Mutating a minibinder against a bacterial lipocalin-like protein

The starting design is a helical minibinder of 91 residues that lays its fourth helix across the strands and neighbouring loops of its target, a bacterial lipocalin-like domain-containing protein.

Target sequence: MENIVGTWALIKTKAVDANGTPTKTAPFGGTDFIGRVVFTKEGRMSAAITDARGKIPEEESREYSCYAGAYTLKDSTLITKVDACSDPARMGTEQVRTVSFEDGIMVLQPPLRSYGNKPAELRTLWWKKISDI

Starting design: SEERKRRLEELKERLKPLLKKVGYAGAPESELDKIAGDAAKQILMFERLKGVPPDEAVEILIEQAKKHSSLEQAYEMLWAELVERYGLKPQ

A model of the two together, with the target as the first chain:
């Protein structure tokens, strides 16, 4: 397993429903995203991901997802005990991501999940390291 | 498909009382519905992709629900266990 410590920039997103059909919405559906995640040697992580569209329709709010906490990585299972988050319902929970690497690109995948009142989707995020610290 | 929708609904409705029995009878019905629905979809996804018998995945979910103080955590750990045991790659 390659070293996850460092600062990573989000370079690709993909979301599919339970049948494998793409859901193609910002920021997790392949376009219009900005994201950074930091993992420290001391076992802390912070992530921020936003909908990067230039204009957001008046009836919408710009999506902005962030969380931080103490992490552990065992085999390919990354667990973060959340102690700061944009969603209050996630505070104090342990958030799970699977970790894999594709030619040095870190790939993180949360569980298949319904977000809000939307159909369940499986989100995959590709991260490129931009700093060793 | 109509069969997949039927199987999903049947599994979801089976999971709700099982979760209630192991400690979540007082959980909001909307939370039970959401977690059971997502779990049913994940279980059938692992059946399709890895041949995991749904009953085995149900047992894992219930074991996690007994161990943890929230349905959300039990669901997160179901994902972790299924991936650890069966090696699902990101789609």

Along that helix, the binder's Tyr75, Glu76 and Trp79 gather around target Pro111, while its Gln73, Met77 and Val83 rest on the strands. The first two helices add hydrogen bonds to target loops at Ala18, Asn19 and Ser114. Every structure and binding outcome here comes from computation, with no experiment behind it.

Round 1. M77V shortens a methionine on the binder's fourth helix that leans on target Ile79. The predicted loss is large, and the model cannot place the binder reliably. Valine probably lacks the reach, and its branching near the backbone suits a helix poorly.

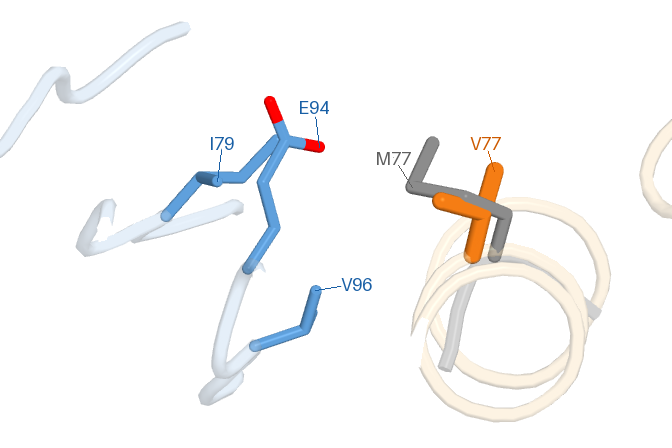
M77V beside target Ile79, Glu94 and Val96, with the old side chain gray, the new one orange and target residues blue. Throughout, dashed lines are the polar contacts of just the one model drawn; the description keeps to bonds found in a majority of the models.

Round 2. W79I replaces the binder tryptophan that spans target Thr98, Gln109, Pro110, Pro111 and Leu122. This variant is expected to be a far weaker binder than the start. No dependable complex emerges, perhaps because isoleucine cannot cover the prolines as a flat ring does.

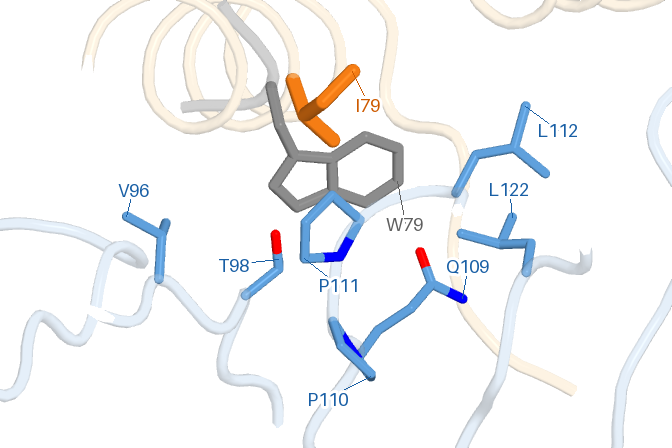
W79I with target Thr98, Gln109, Pro110, Pro111 and Leu122.

Round 3. R4G/Y75A/M77A/Q91R alters four binder positions. Arg4 hydrogen-bonds to target Asn19, Tyr75 lies along the target's Pro111 to Arg113 loop, Met77 meets target Ile79, and the terminal Gln91 grazes target Lys14, Val16 and Thr124. The result is a large predicted loss, with no trustworthy placement. Stripping two big side chains from the fourth helix is a plausible cause, though no mutation is isolated.

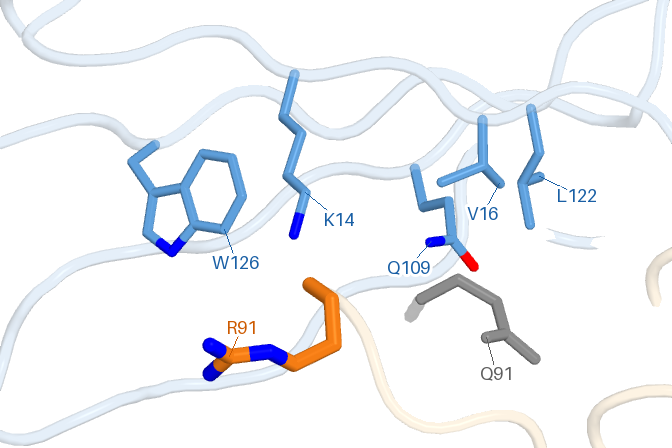
Q91R near target Lys14, Val16, Gln109, Leu122 and Trp126.

Round 4. V83R puts a long, charged side chain late in the fourth helix, where valine touches target Thr98. Predicted binding falls sharply, so the start remains the best design so far. The binder's position is too uncertain to read contacts from, but arginine may be hard to accommodate against this strand.

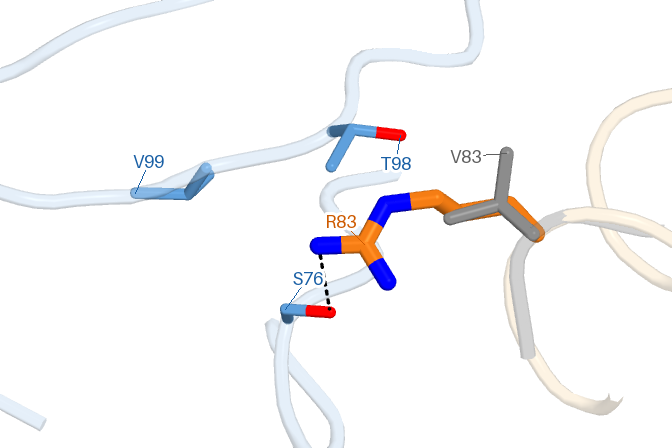
V83R near target Ser76, Thr98 and Val99.

Round 5. Q73S trims the binder glutamine resting against target Glu94. The predicted gain is large, and the mutation is carried forward. Ser73 hydrogen-bonds to both the backbone and side chain of that glutamate, and binder Glu72 now reaches target Thr93 and Gln95. The smaller residue probably lets this end of the helix settle against the strand, outweighing lost contacts between binder Tyr75 and target Pro111, and between binder Val83 and target Thr98.

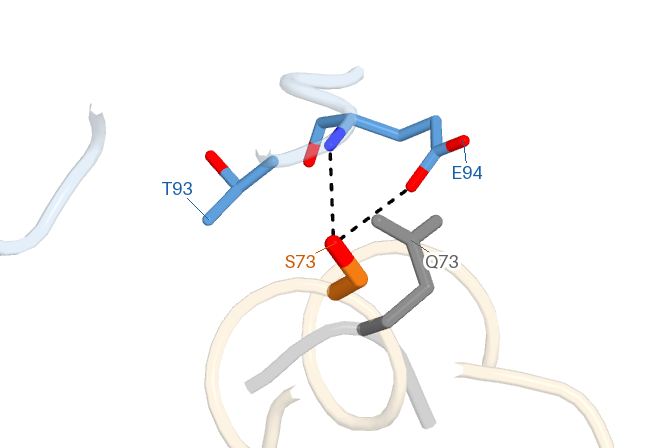
Q73S beside target Thr93 and Glu94.

Round 6. Y75W/W79Q/A80V/Q91F changes the binder's fourth helix and tail. Tyr75 bonds to the backbone of target Leu112, Trp79 bonds to target Thr98 and covers the proline pair, Ala80 touches target Val96, and Gln91 makes only glancing contact. Against the best design so far this is a large predicted loss, and no reliable complex forms. Losing the ring at binder position 79 would fit round 2, but the other mutations may contribute.

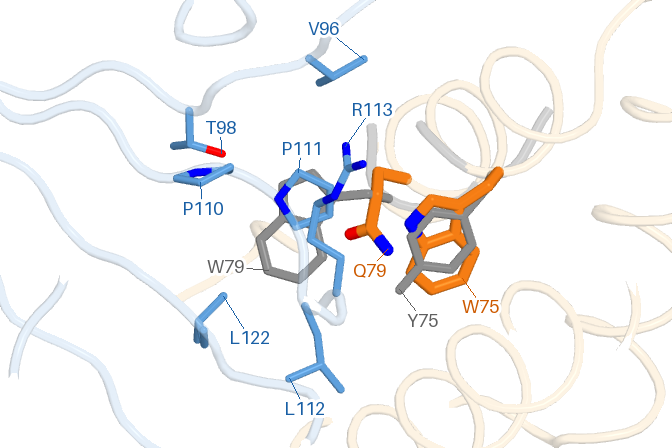
W79Q and Y75W with target Thr98, Pro110, Pro111, Leu112 and Arg113.

Round 7. K41A removes a lysine on the binder's second helix that skims target Leu112, Ser114 and Ala120. The variant is expected to be a stronger binder and becomes the best design so far. Ala41 hardly meets the target, and binder Asp38 loses its hydrogen bond to target Ser114, so the contacts do not explain the gain.

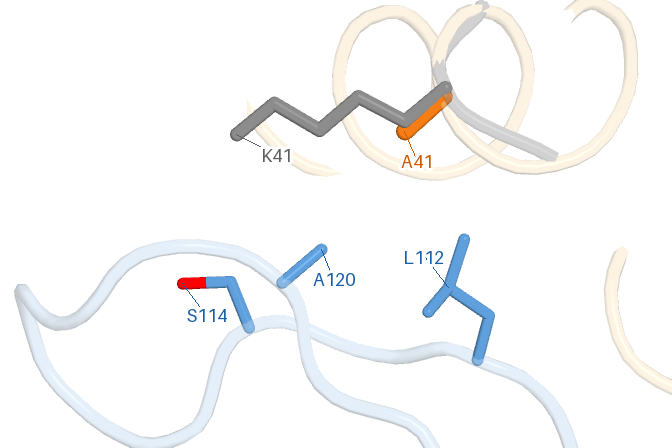
K41A near target Leu112, Ser114 and Ala120.

Round 8. Q42L makes the next binder residue hydrophobic, where glutamine only brushes target Pro111 and Leu112. Predicted binding is about the same, and the mutation is set aside. Leu42 nestles against target Leu112, a natural nonpolar pairing, but losses elsewhere may offset it, including binder Glu72's salt bridge to target Arg90.

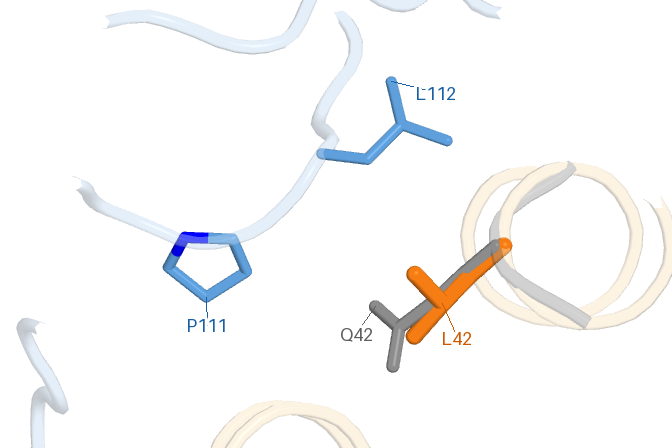
Q42L beside target Pro111 and Leu112.

Round 9. H68R replaces a binder loop histidine at the fringe of target Glu94. There is no clear predicted gain or loss, and histidine stays. Arg68 forms a salt bridge with that glutamate while the one from binder Glu72 to target Arg90 disappears, possibly an even trade.

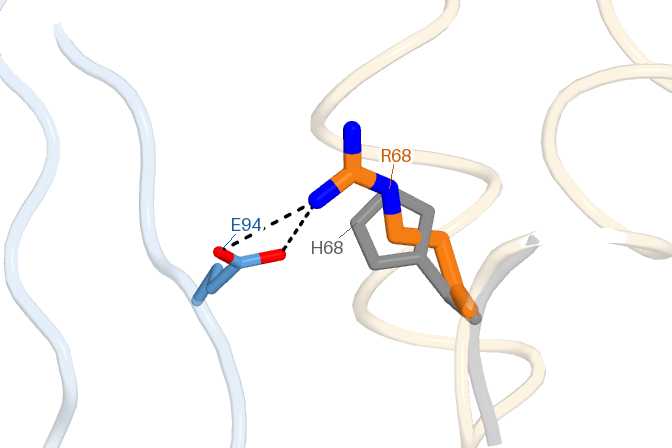
H68R beside target Glu94.

Round 10. E72Y removes the binder glutamate that pairs with target Arg90 and Arg113, touches Thr93 and hydrogen-bonds to Gln95. The prediction is essentially unchanged, and the mutation is not kept. Tyr72 lies against target Arg90 and Thr93, so ring contact may make up for the lost polar bonds.

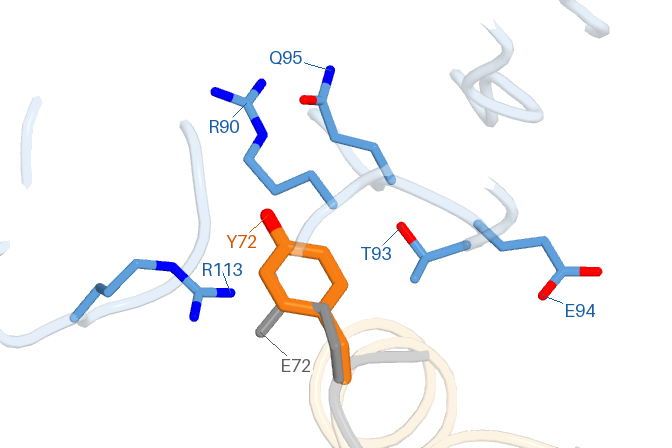
E72Y among target Arg90, Thr93, Gln95 and Arg113.

Round 11. M77V again shortens the methionine on target Ile79, now in the binder carrying Q73S/K41A. It is expected to be a much weaker binder and is dropped. Val77 no longer reaches that isoleucine and only grazes target Glu94 and Val96, while binder Ser73 loses its bond to the Glu94 side chain. This supports the idea that length matters here.

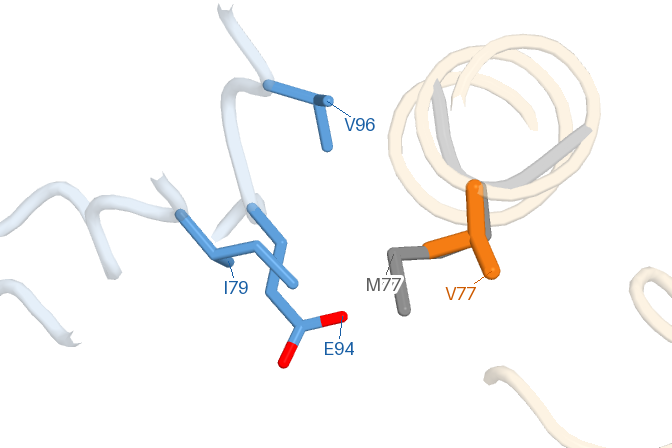
M77V with target Ile79, Glu94 and Val96.

Round 12. Q42L/H68R/S70N/E76S combines the mutations of rounds 8 and 9 with two others. Binder Gln42, His68 and Ser70 lightly touch the target around Leu112, Glu94 and Thr93, respectively. Binder Glu76 is heavily engaged, contacting target Glu94 through Val96 and Pro111 and pairing with Arg97 and Arg113. The set brings a predicted gain, and all four are carried forward. Leu42 meets target Leu112, Arg68 pairs with target Glu94, and Asn70 and Ser76 hydrogen-bond to the target backbone at Gly92 and Glu94, respectively. Short polar side chains seem to suit this strand. The first two mutations made little difference alone, but the credit could belong to either new one or to the combination.

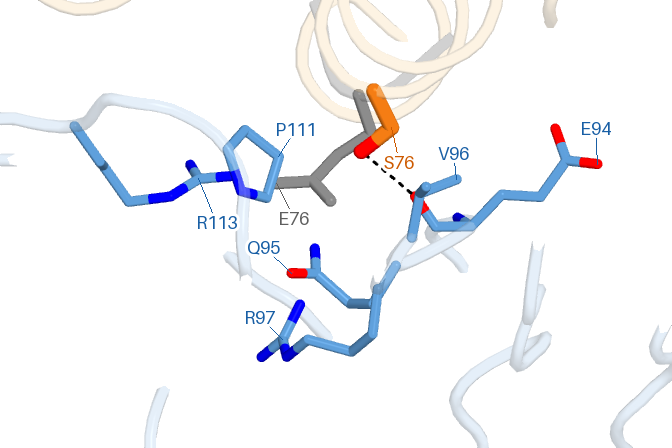
E76S with target Glu94, Gln95, Val96, Arg97, Pro111 and Arg113.

Round 13. A80Q enlarges a fourth-helix alanine that now sits just within reach of target Thr77 and Val96. A predicted loss follows, so alanine stays. Gln80 contacts target Thr77, but binder Trp79 loses its bond to target Thr98, and binder Tyr75 slips off target Pro111. The added bulk may disturb how the helix sits.

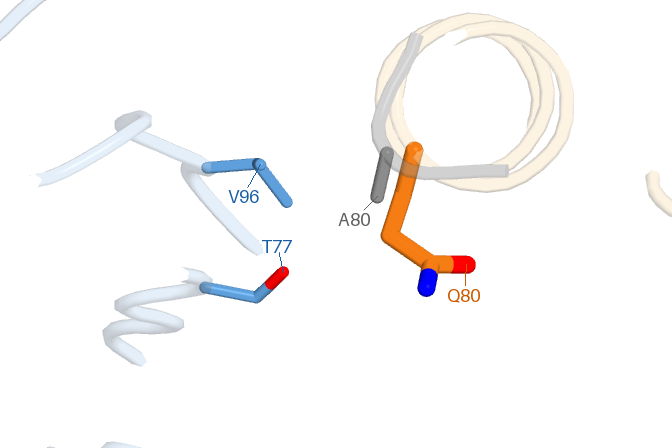
A80Q beside target Thr77 and Val96.

Round 14. R48N shortens a second-helix arginine that bonds to the backbone of target Ala18 and rests on Asn19. Predicted binding holds level, and the mutation is not adopted. Asn48 keeps only faint contact with target Asn19, suggesting that the arginine's hold on this loop contributes little.

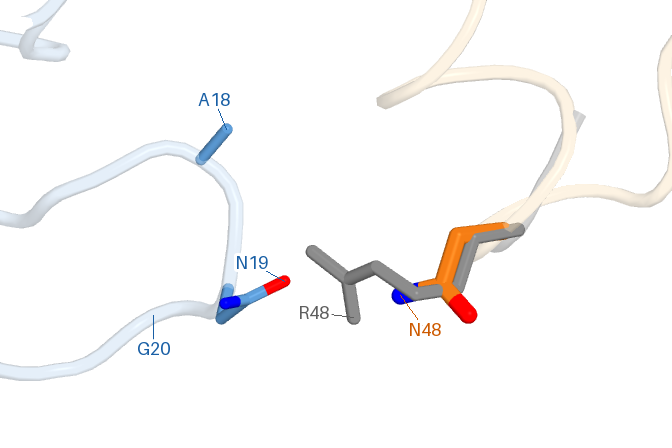
R48N near target Ala18, Asn19 and Gly20.

Round 15. P90T replaces a proline in the binder's tail that skirts target Gln109 and Thr124. The variant is expected to bind about as well, and proline stays. Thr90 sits against target Gln109 while binder Gln91 leaves target Val16, apparently exchanging one peripheral contact for another.

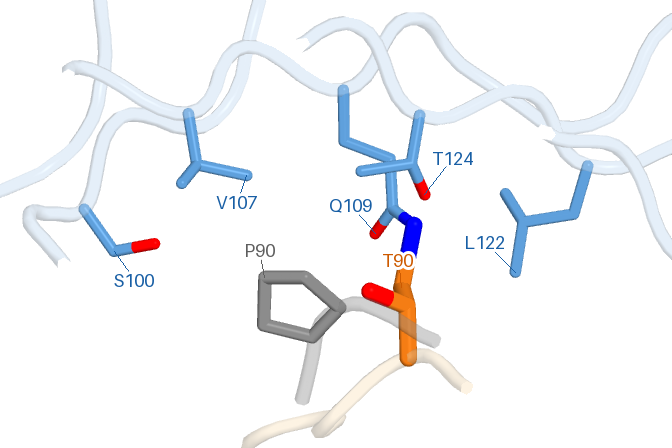
P90T near target Val107, Gln109, Leu122 and Thr124.

Round 16. W79F puts a smaller ring in place of the binder tryptophan that bonds to target Thr98 and covers Gln109, Pro110, Pro111 and Leu122. Predicted binding scarcely moves, and tryptophan is retained. Phe79 still covers both prolines and touches target Val96 and Thr98, while binder Leu88 picks up target Leu122. Taken with the isoleucine and glutamine variants, this suggests that the aromatic face matters more than the hydrogen bond.

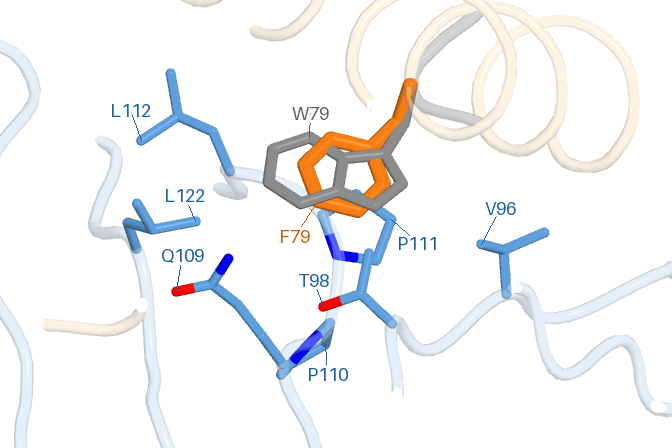
W79F with target Val96, Thr98, Pro110, Pro111 and Leu122.

The best design overall is that of round 12, carrying K41A/Q42L/H68R/S70N/Q73S/E76S. Its interface is modelled with confidence, and it is expected to be a far stronger binder than the start.

Final design: SEERKRRLEELKERLKPLLKKVGYAGAPESELDKIAGDAAALILMFERLKGVPPDEAVEILIEQAKKRSNLESAYSMLWAELVERYGLKPQ

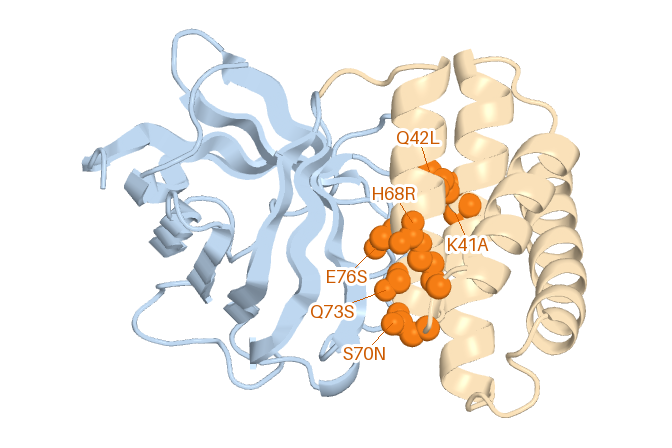
The whole final complex, with the target pale blue, the binder pale orange and side chains that differ from the start as orange spheres.

For this target, the predictions favor a helix anchored by an aromatic ring at binder position 79, over target Pro110 and Pro111, and a long hydrophobic side chain such as methionine at binder position 77, reaching target Ile79. Along the target's Gly92 to Val96 strand, they favor short polar residues that hydrogen-bond to the backbone. Binder Ser73 is the clearest case, while Asn70 and Ser76 are supported only as a group with Leu42 and Arg68. On the binder, alanine is preferred to lysine at position 41, and positions 48, 72 and 90 tolerate the replacements tried. The predictions argue against shortening Met77, removing the ring at 79, or placing long polar or charged side chains at 80 and 83.